# Changing a nanobody against ribosomal protein S6

The target is ribosomal protein S6 from Saccharomycetales.

Target sequence: MLYEIVGIARAVGKETATKETIEVLKTIGKQIIDNRGVVRDIKSWGIRPLPKIMKKHGDSYLYGSFFYLKFDASPGVQSEISRILRVDRRMIRSTVVKLGGESLKNTM

Starting nanobody, numbered sequentially along the chain: QVQLQESGGGLVQAGGSLRLSCAASGSFIRVLFMGWYRQAPGKQRELVAHSFNDGGTVYADSVKGRFTISRDNAKNTVYLQMNSLKPEDTAVYYCNADAVMSGRKLKEYWGQGTQVTVSS

Backbone model:
Amino acid sequence: MLYEIVGIARAVGKETATKETIEVLKTIGKQIIDNRGVVRDIKSWGIRPLPKIMKKHGDSYLYGSFFYLKFDASPGVQSEISRILRVDRRMIRSTVVKLGGESLKNTM
Amino acid sequence: QVQLQESGGGLVQAGGSLRLSCAASGSFIRVLFMGWYRQAPGKQRELVAHSFNDGGTVYADSVKGRFTISRDNAKNTVYLQMNSLKPEDTAVYYCNADAVMSGRKLKEYWGQGTQVTVSS
């Protein structure tokens, strides 16, 4: 099944935030690949101000590092990725969207 | 066994250019994530640039607009084009890759590093 994730990693400093975002992406990328999934697309949208102060893991944040991930995986693998992102201290927020499959007739 | 072999380092004057290469060896290797890190004496290793599968790239702010990362997937090779070099770019540059060998799980690998020295 095809999924998209938009994630917001913490941004405690520009260089640290970029490094932590890559580490999170590698962690969930490994989970996908090791469980027969496929990584389709990864984007980093950089550090951006949050629309409101967000509190997570005992800290408050004014900025976040935004990233995007598109992948194929089983629902069980997606559920585990969502759990990993929810408990990771580097993460402020993540949102998962299940995409409607692209029709093979349209891609032929 | 995955091995990363860096090349292209050296001594260059400020304002000059260098191109680093890193090849991952293995006949059944699939390289998924590749990037460049650097470490100056007395400092921690820091990100320079990272290339994700399907063309996503990330750069450290200190190198944006001067450095370009690219990949040749047929050769499992990543490149770092470094332009407008500054003395503060002096460091050992390390290749980093996440790769799968046949029948194994994704693992992280590091190269031995290549010295880049930028003189004023």
């Amino acid at each position: 099944m095809l999924y998209e994730i938009v994630g917001i990693a913490r941004a405690v400093g520009k260089e640290t935030a970029t490094k932590e975002t890559i580490e999170v992406l590698k962690t969930i990328g490994k989970q996908i690949i090791d469980n027969r999934g496929v990584v389709r697309d990864i984007k980093s949208w950089g550090i951006r101000p949050l629309p409101k102060i967000m509190k997570k893991h005992g800290d408050s944040y004014l900025y976040g590092s935004f990233f995007y991930l598109k992948f194929d995986a089983s629902p069980g693998v997606q559920s585990e990725i969502s759990r990993i992102l929810r408990v990771d201290r580097r993460m402020i927020r993540s949102t998962v969207v299940k995409l409607g499959g692209e029709s093979l007739k349209n891609t032929m | 066994q995955v091995q990363l072999q860096e090349s292209g380092g050296g001594l260059v004057q400020a304002g000059g250019s260098l191109r680093l290469s890193c090849a991952a060896s293995g006949s059944f290797i699939r390289v998924l994530f590749m990037g460049w890190y650097r470490q100056a004496p007395g400092k921690q290793r820091e990100l320079v640039a990272h290339s994700f599968n399907d063309g996503g790239t990330v750069y450290a702010d200190s190198v944006k607009g001067r450095f370009t990362i690219s990949r040749d997937n047929a050769k499992n090779t990543v490149y770092l084009q470094m332009n407008s070099l500054k003395p503060e770019d002096t460091a050992v540059y390390y290749c980093n890759a996440d790769a799968v060998m046949s029948g194994r799980k994704l693992k992280e690998y590091w190269g031995q590093g290549t010295q880049v020295t930028v003189s004023s």

All structures and binding effects here are computed predictions, not experimental measurements.

## Trial 1: V58T+L106K

Honestly, the V58T+L106K mutant looks like a big step backward in predicted binding. The binder's Val58, in CDR2, grazes target Thr18, Ile22 and Ser44, while its Leu106, in CDR3, makes backbone hydrogen bonds to target Lys30 and Asp34. The variant has no reliable pose. A lysine beside target Lys30 may be repelled, though either change could be responsible.

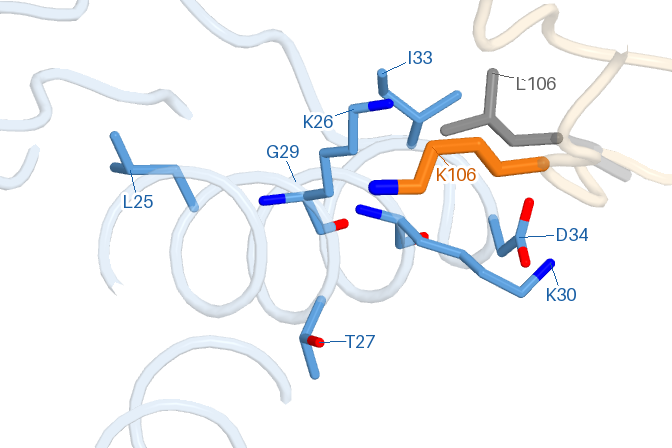
L106K overlaid on the earlier pose near target Lys30, Ile33 and Asp34, with the old side chain gray, the new one orange and target residues blue. These views use one predicted model apiece and draw its polar contacts as dashes; only those that persist from model to model count as bonds in the text.

## Trial 2: F33A

Here is the call for F33A: predicted binding is sharply down. The binder's Phe33, in CDR1, rests against target Lys26 and Ile42. Alanine removes the ring, and no dependable pose remains, suggesting that this hydrophobic contact anchors the interface.

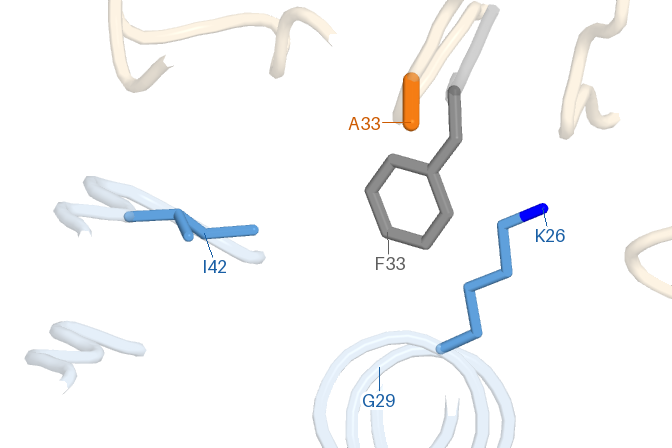
F33A beside target Lys26, Gly29 and Ile42.

## Trial 3: V58R+K105Y

Against the target, the V58R+K105Y form is predicted to perform far worse than the running best, with no trustworthy pose. Arginine brings bulk and charge to the binder site near target Ile22, while tyrosine removes a CDR3 positive charge beside target Asp34. Their effects cannot be separated.

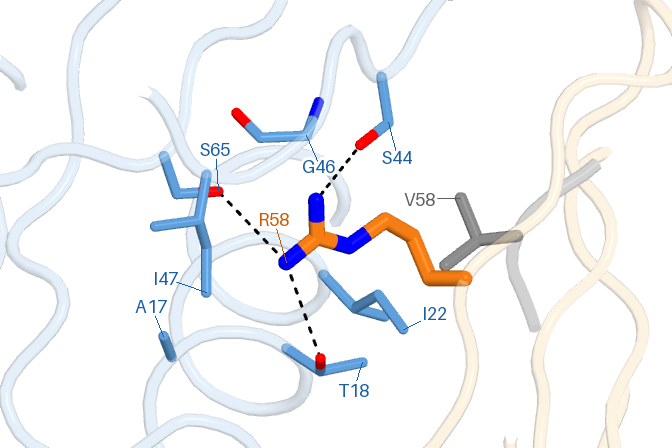
V58R near target Thr18, Ile22 and Ser44.

## Trial 4: D98E+K105R

Honestly, the D98E+K105R mutant looks like a major setback in the prediction. The binder's Asp98, in CDR3, forms a salt bridge with target Lys26, and its Lys105 touches target Asp34. Both changes preserve charge, yet the pose becomes uncertain. The longer glutamate may fit poorly beside Lys26.

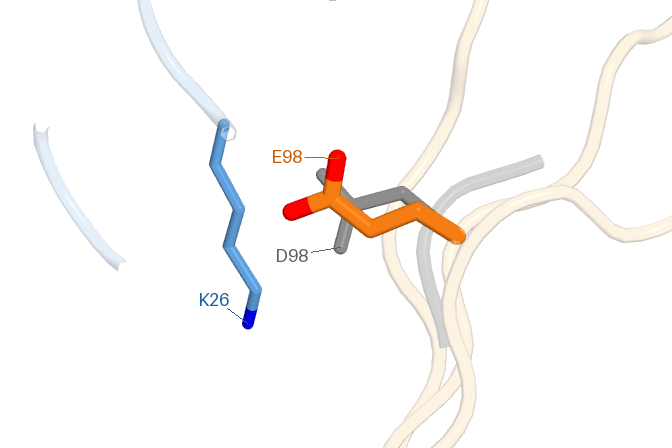
D98E beside target Lys26.

## Trial 5: L32F+D98W

Here is the call for L32F+D98W: predicted binding is down. The binder's Leu32, in CDR1, lies against target Ile33, and its Asp98 pairs with target Lys26. Two aromatic rings may crowd these sites, and the model cannot place the variant with confidence.

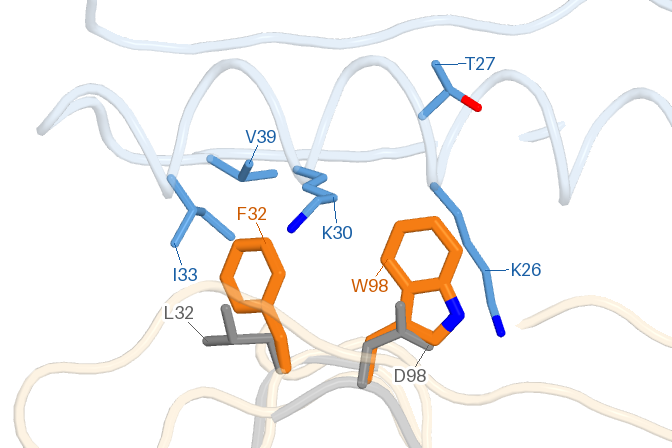
L32F+D98W overlaid on the earlier pose near target Lys26, Lys30, Ile33 and Val39.

## Trial 6: F33K+L106F

Against the target, the F33K+L106F form is expected to fare far worse than the running best. A binder lysine replaces the ring beside target Lys26, inviting repulsion, while phenylalanine adds bulk against target Lys30. Either could explain why no credible pose emerges.

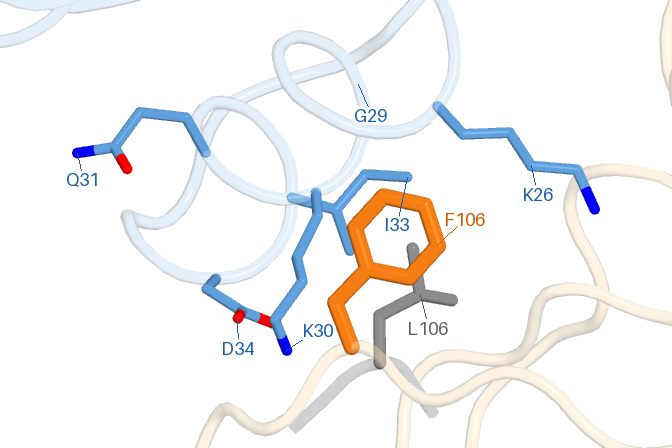
L106F overlaid on the earlier pose near target Lys30, Ile33 and Asp34.

## Trial 7: L32I+F52Y+N96Y

Honestly, the L32I+F52Y+N96Y mutant looks like a large step backward in modelled binding. The binder's Leu32 meets target Ile33, its CDR2 Phe52 covers target Leu25 and Ile42, and its CDR3 Asn96 hydrogen-bonds to target Lys26. Altering all three leaves no reliable pose and no single culprit.

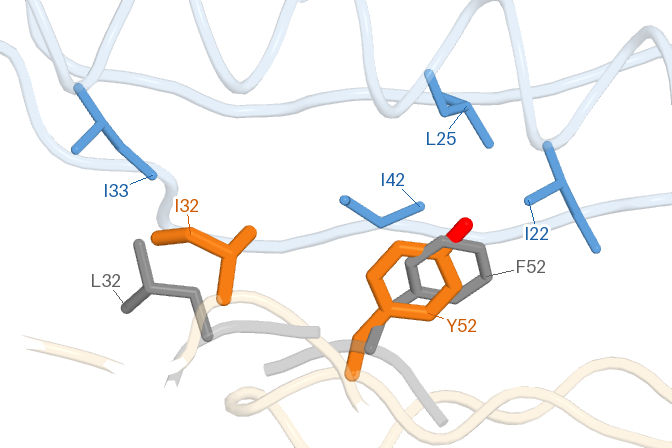
L32I+F52Y overlaid on the earlier pose near target Ile22, Leu25, Ile33 and Ile42.

## Trial 8: K107E

Here is the call for K107E: predicted binding is up. The binder's Lys107, in CDR3, has no lasting target contact, whereas glutamate brushes target Lys30. Binder Asp54 also gains contact with target Ile42. No new salt bridge appears, but the charge reversal probably suits this lysine-rich helix. This variant becomes the running best.

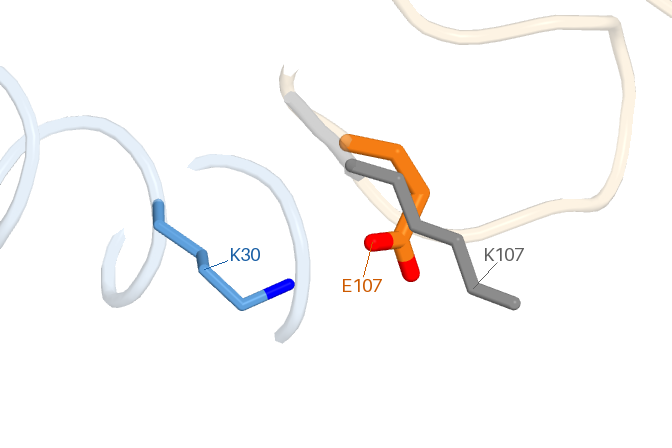
K107E beside target Lys30.

## Trial 9: R104N+K105R

Against the target, the R104N+K105R form is predicted to perform better than the running best. The binder's Arg104, in CDR3, makes no steady contact, but asparagine settles against target Arg36, perhaps because like charges no longer repel. Binder residue 105 goes from resting on target Asp34 to skimming it and Ile33. Binder Arg30 gains a hydrogen bond to the target's Val39 backbone, while binder Asp54 leaves target Ile42. Both changes carry forward.

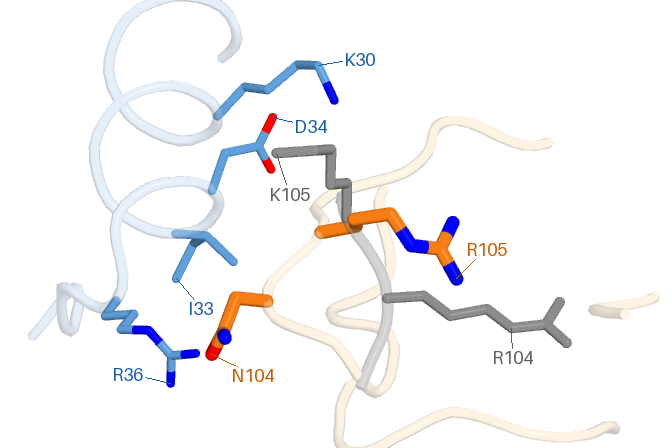
R104N+K105R near target Ile33, Asp34 and Arg36.

## Trial 10: F33Y+R105V

Honestly, the F33Y+R105V mutant looks like a severe loss in predicted binding, with no dependable pose. The binder's Phe33 now nestles among target Leu25, Lys26 and Ile42, where an added hydroxyl may be hard to accommodate. Valine also removes the binder's positive charge near target Asp34, so the cause is ambiguous.

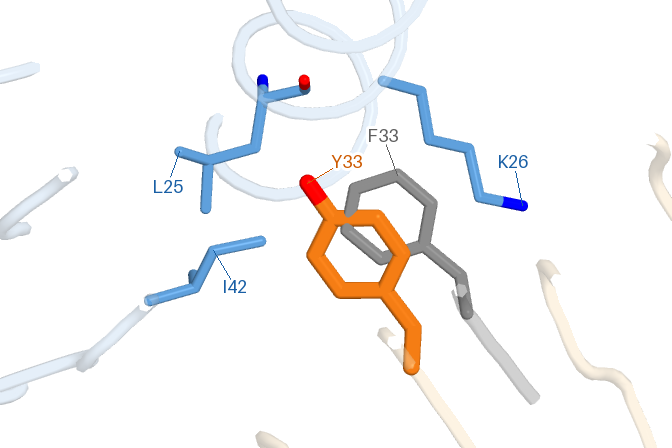
F33Y beside target Leu25, Lys26 and Ile42.

## Trial 11: L106I

Here is the call for L106I: predicted binding is steeply down. The binder's Leu106 lies over target Gly29, Lys30 and Ile33, with backbone hydrogen bonds to Lys30 and Asp34. Isoleucine is equally hydrophobic but branches nearer the backbone, and the pose becomes unreliable. Shape seems to matter here.

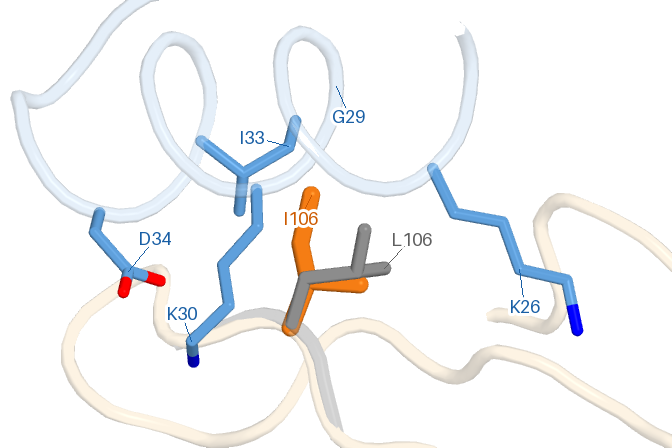
L106I overlaid on the earlier pose near target Gly29, Lys30, Ile33 and Asp34.

## Trial 12: F52L+G56S

Against the target, the F52L+G56S form is expected to outperform the running best. Leucine keeps the binder's contacts with target Leu25 and Ile42, so the ring appears dispensable. Also in CDR2, Gly56 only grazes target Ile42, whereas serine hydrogen-bonds to the target's Ser44 backbone, plausibly securing the loop. Binder Asp54 escapes the like charge of target Asp41, although binder Asp61 approaches target Glu15. Both changes are kept.

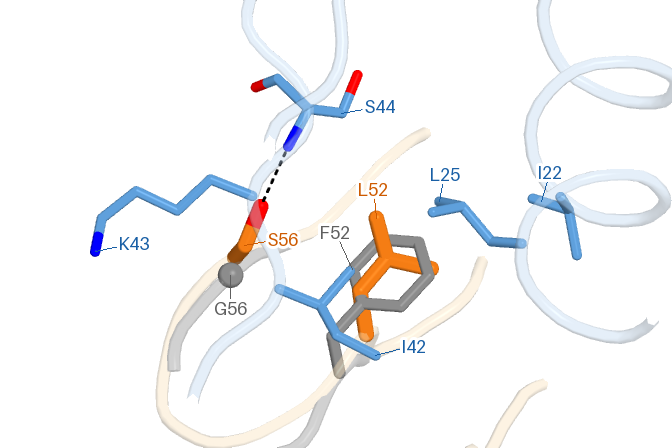
F52L+G56S near target Leu25, Ile42 and Ser44.

## Trial 13: R30W+E108Q

Honestly, the R30W+E108Q mutant looks like a step backward in the prediction. In the binder's CDR1, tryptophan loses Arg30's hydrogen bond to the target's Val39 backbone. In CDR3, glutamine reduces Glu108's salt bridge with target Lys26 to a hydrogen bond. Binder Leu47 also loses target Ile22. A new hydrogen bond from binder His50 to target Lys26 apparently cannot compensate.

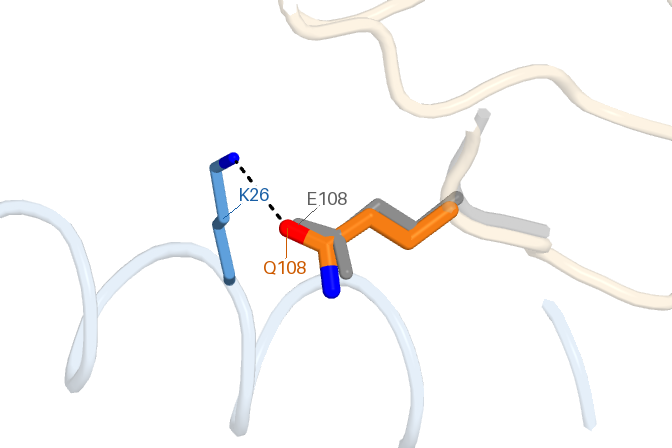
E108Q beside target Lys26.

## Trial 14: L32D+R105D

Here is the call for L32D+R105D: predicted binding is far down, and the pose is uncertain. One aspartate replaces the binder's hydrophobic contact with target Val39, and the other sits near target Asp34. Burying a charge and bringing like charges together are both plausible costs.

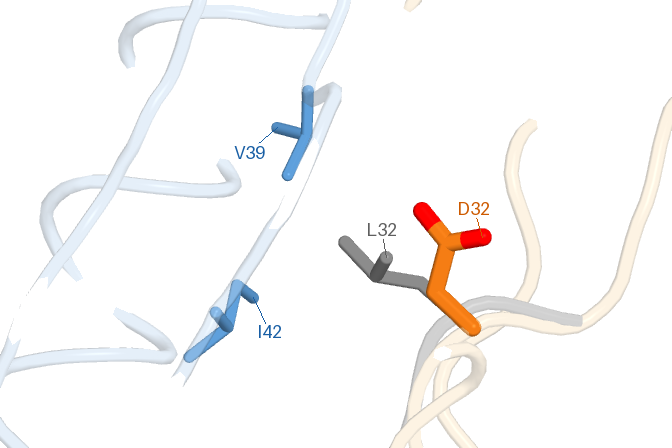
L32D overlaid on the earlier pose near target Val39 and Ile42.

## Trial 15: M34W+N53L+D54G

Against the target, the M34W+N53L+D54G form is predicted to do better than the running best. In the binder's CDR2, Asn53 only skims target Arg40, Asp41 and Ile42, while leucine lies firmly against Val39, Asp41 and Ile42. Binder Gly54 brushes target Asp41, where aspartate had no steady contact. Binder residue 34, in CDR1, stays off the target, and binder Ser62 loses a backbone hydrogen bond to target Glu15. Better hydrophobic coverage may help, but no change is isolated. All three carry forward.

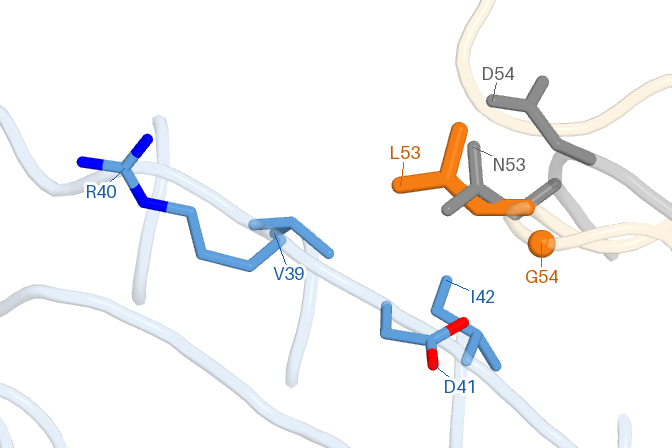
N53L+D54G beside target Val39, Arg40, Asp41 and Ile42.

## Trial 16: D98N+N104G

Honestly, the D98N+N104G mutant looks like a wash in predicted binding. Binder Asn98 still touches target Lys26 but loses the salt bridge, and binder Gly104 gives up target Arg36 for glancing contact with Ile33 and Asp34. A new salt bridge from binder Arg105 to target Asp34, plus the restored bond from binder Ser62 to target Glu15, may offset these losses. The running best stands.

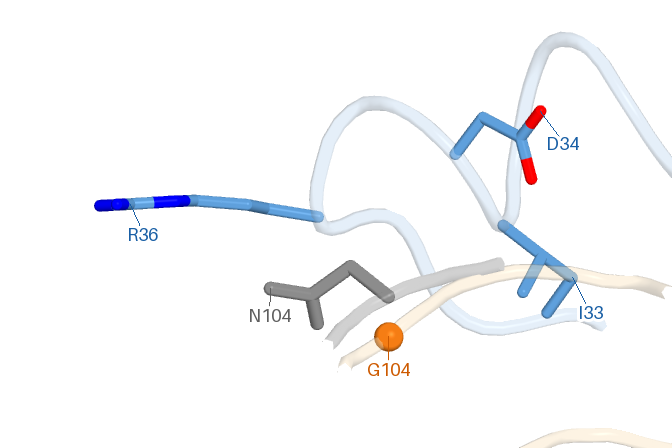
N104G near target Ile33, Asp34 and Arg36.

## Trial 17: S56E+V100G

Here is the call for S56E+V100G: predicted binding is heavily down. Binder Glu56 still touches target Lys43 but loses serine's hydrogen bond to the target's Ser44 backbone. In CDR3, glycine removes Val100's contact with target Ile33. Binder Leu47, Asn96 and Asn104 also lose contacts, suggesting a wider disturbance that new polar interactions fail to repair.

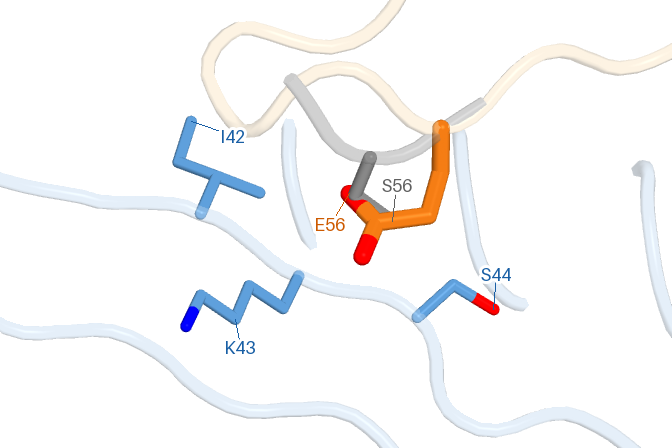
S56E beside target Ile42, Lys43 and Ser44.

## Trial 18: V100L

Against the target, the V100L form is predicted to perform worse than the running best. The binder's valine sits snugly against target Ile33, yet the larger leucine only grazes it. Despite new backbone hydrogen bonds elsewhere, binder Arg30, Leu47 and Leu53 lose target Val39, Ile22 and Asp41, respectively. Extra length may shift the fit.

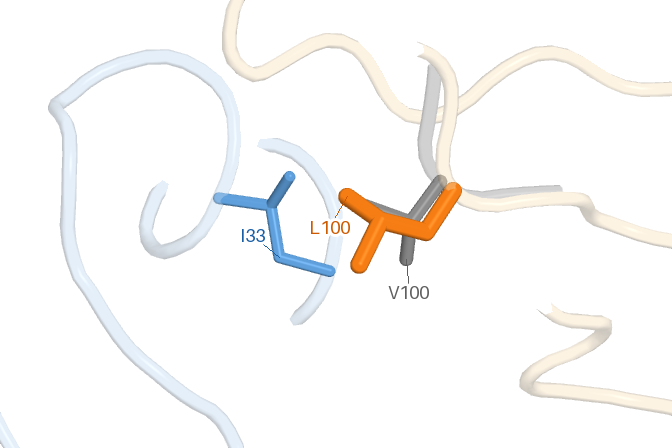
V100L beside target Ile33.

## Trial 19: L52I+G54Y

Honestly, the L52I+G54Y mutant looks like a step backward in modelled binding. Binder Leu52 now spans target Ile42, Lys43 and Ser44, but isoleucine retains only Ile42. Binder Tyr54 covers target Val39, Arg40 and Asp41 and hydrogen-bonds to the Val39 backbone. However, binder Leu53 loses Val39 and Asp41, and binder Leu47 loses target Ile22. The tyrosine may simply displace a useful neighbor.

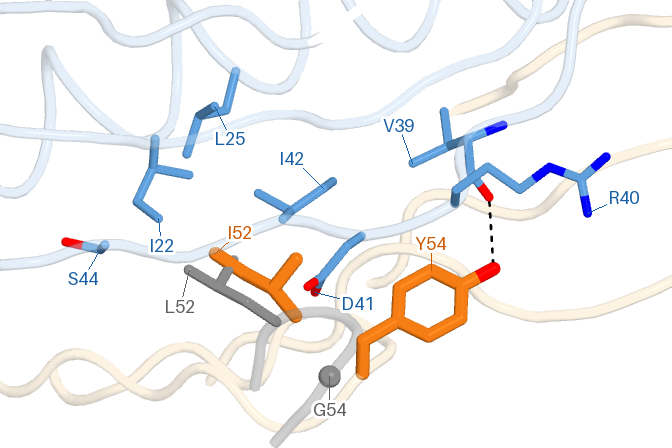
L52I+G54Y near target Val39, Arg40, Asp41, Ile42 and Ser44.

## What this target wants

The overall best comes from trial 15 and carries M34W+F52L+N53L+D54G+G56S+R104N+K105R+K107E. It has a confidently modelled interface and is predicted to bind far better than the start.

Final sequence: QVQLQESGGGLVQAGGSLRLSCAASGSFIRVLFWGWYRQAPGKQRELVAHSLLGGSTVYADSVKGRFTISRDNAKNTVYLQMNSLKPEDTAVYYCNADAVMSGNRLEEYWGQGTQVTVSS

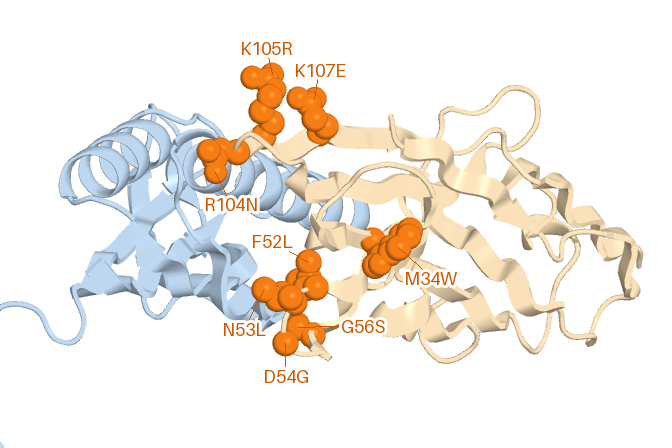
The final complex, with the target pale blue, the binder pale orange and side chains that differ from the start as orange spheres.

Along the target's helical face, the predictions favor precisely shaped hydrophobic side chains: binder Phe33 against target Leu25, Lys26 and Ile42, binder Leu106 over target Gly29, Lys30 and Ile33, and binder Val100 against target Ile33. Binder Leu47, His50 and Val58 cover target Ile22.

Along the target's strand from Val39 to Ser44, they favor leucines at binder positions 32, 52 and 53, with binder Arg30 and Ser56 hydrogen-bonding to the target backbone. Much of this evidence comes from combined changes.

Near the target's basic residues, they favor acidic or neutral polar partners. Binder Asn96, Asp98 and Glu108 surround target Lys26, although the Asp98 salt bridge appears expendable when other contacts compensate. Binder Asp61 pairs with target Lys14, binder Glu107 suits the area near target Lys30, and binder Asn104 meets target Arg36.

The predictions argue against removing the binder's Phe33 ring, enlarging residue 98, placing charge in hydrophobic contacts, or assuming that valine, leucine and isoleucine are interchangeable.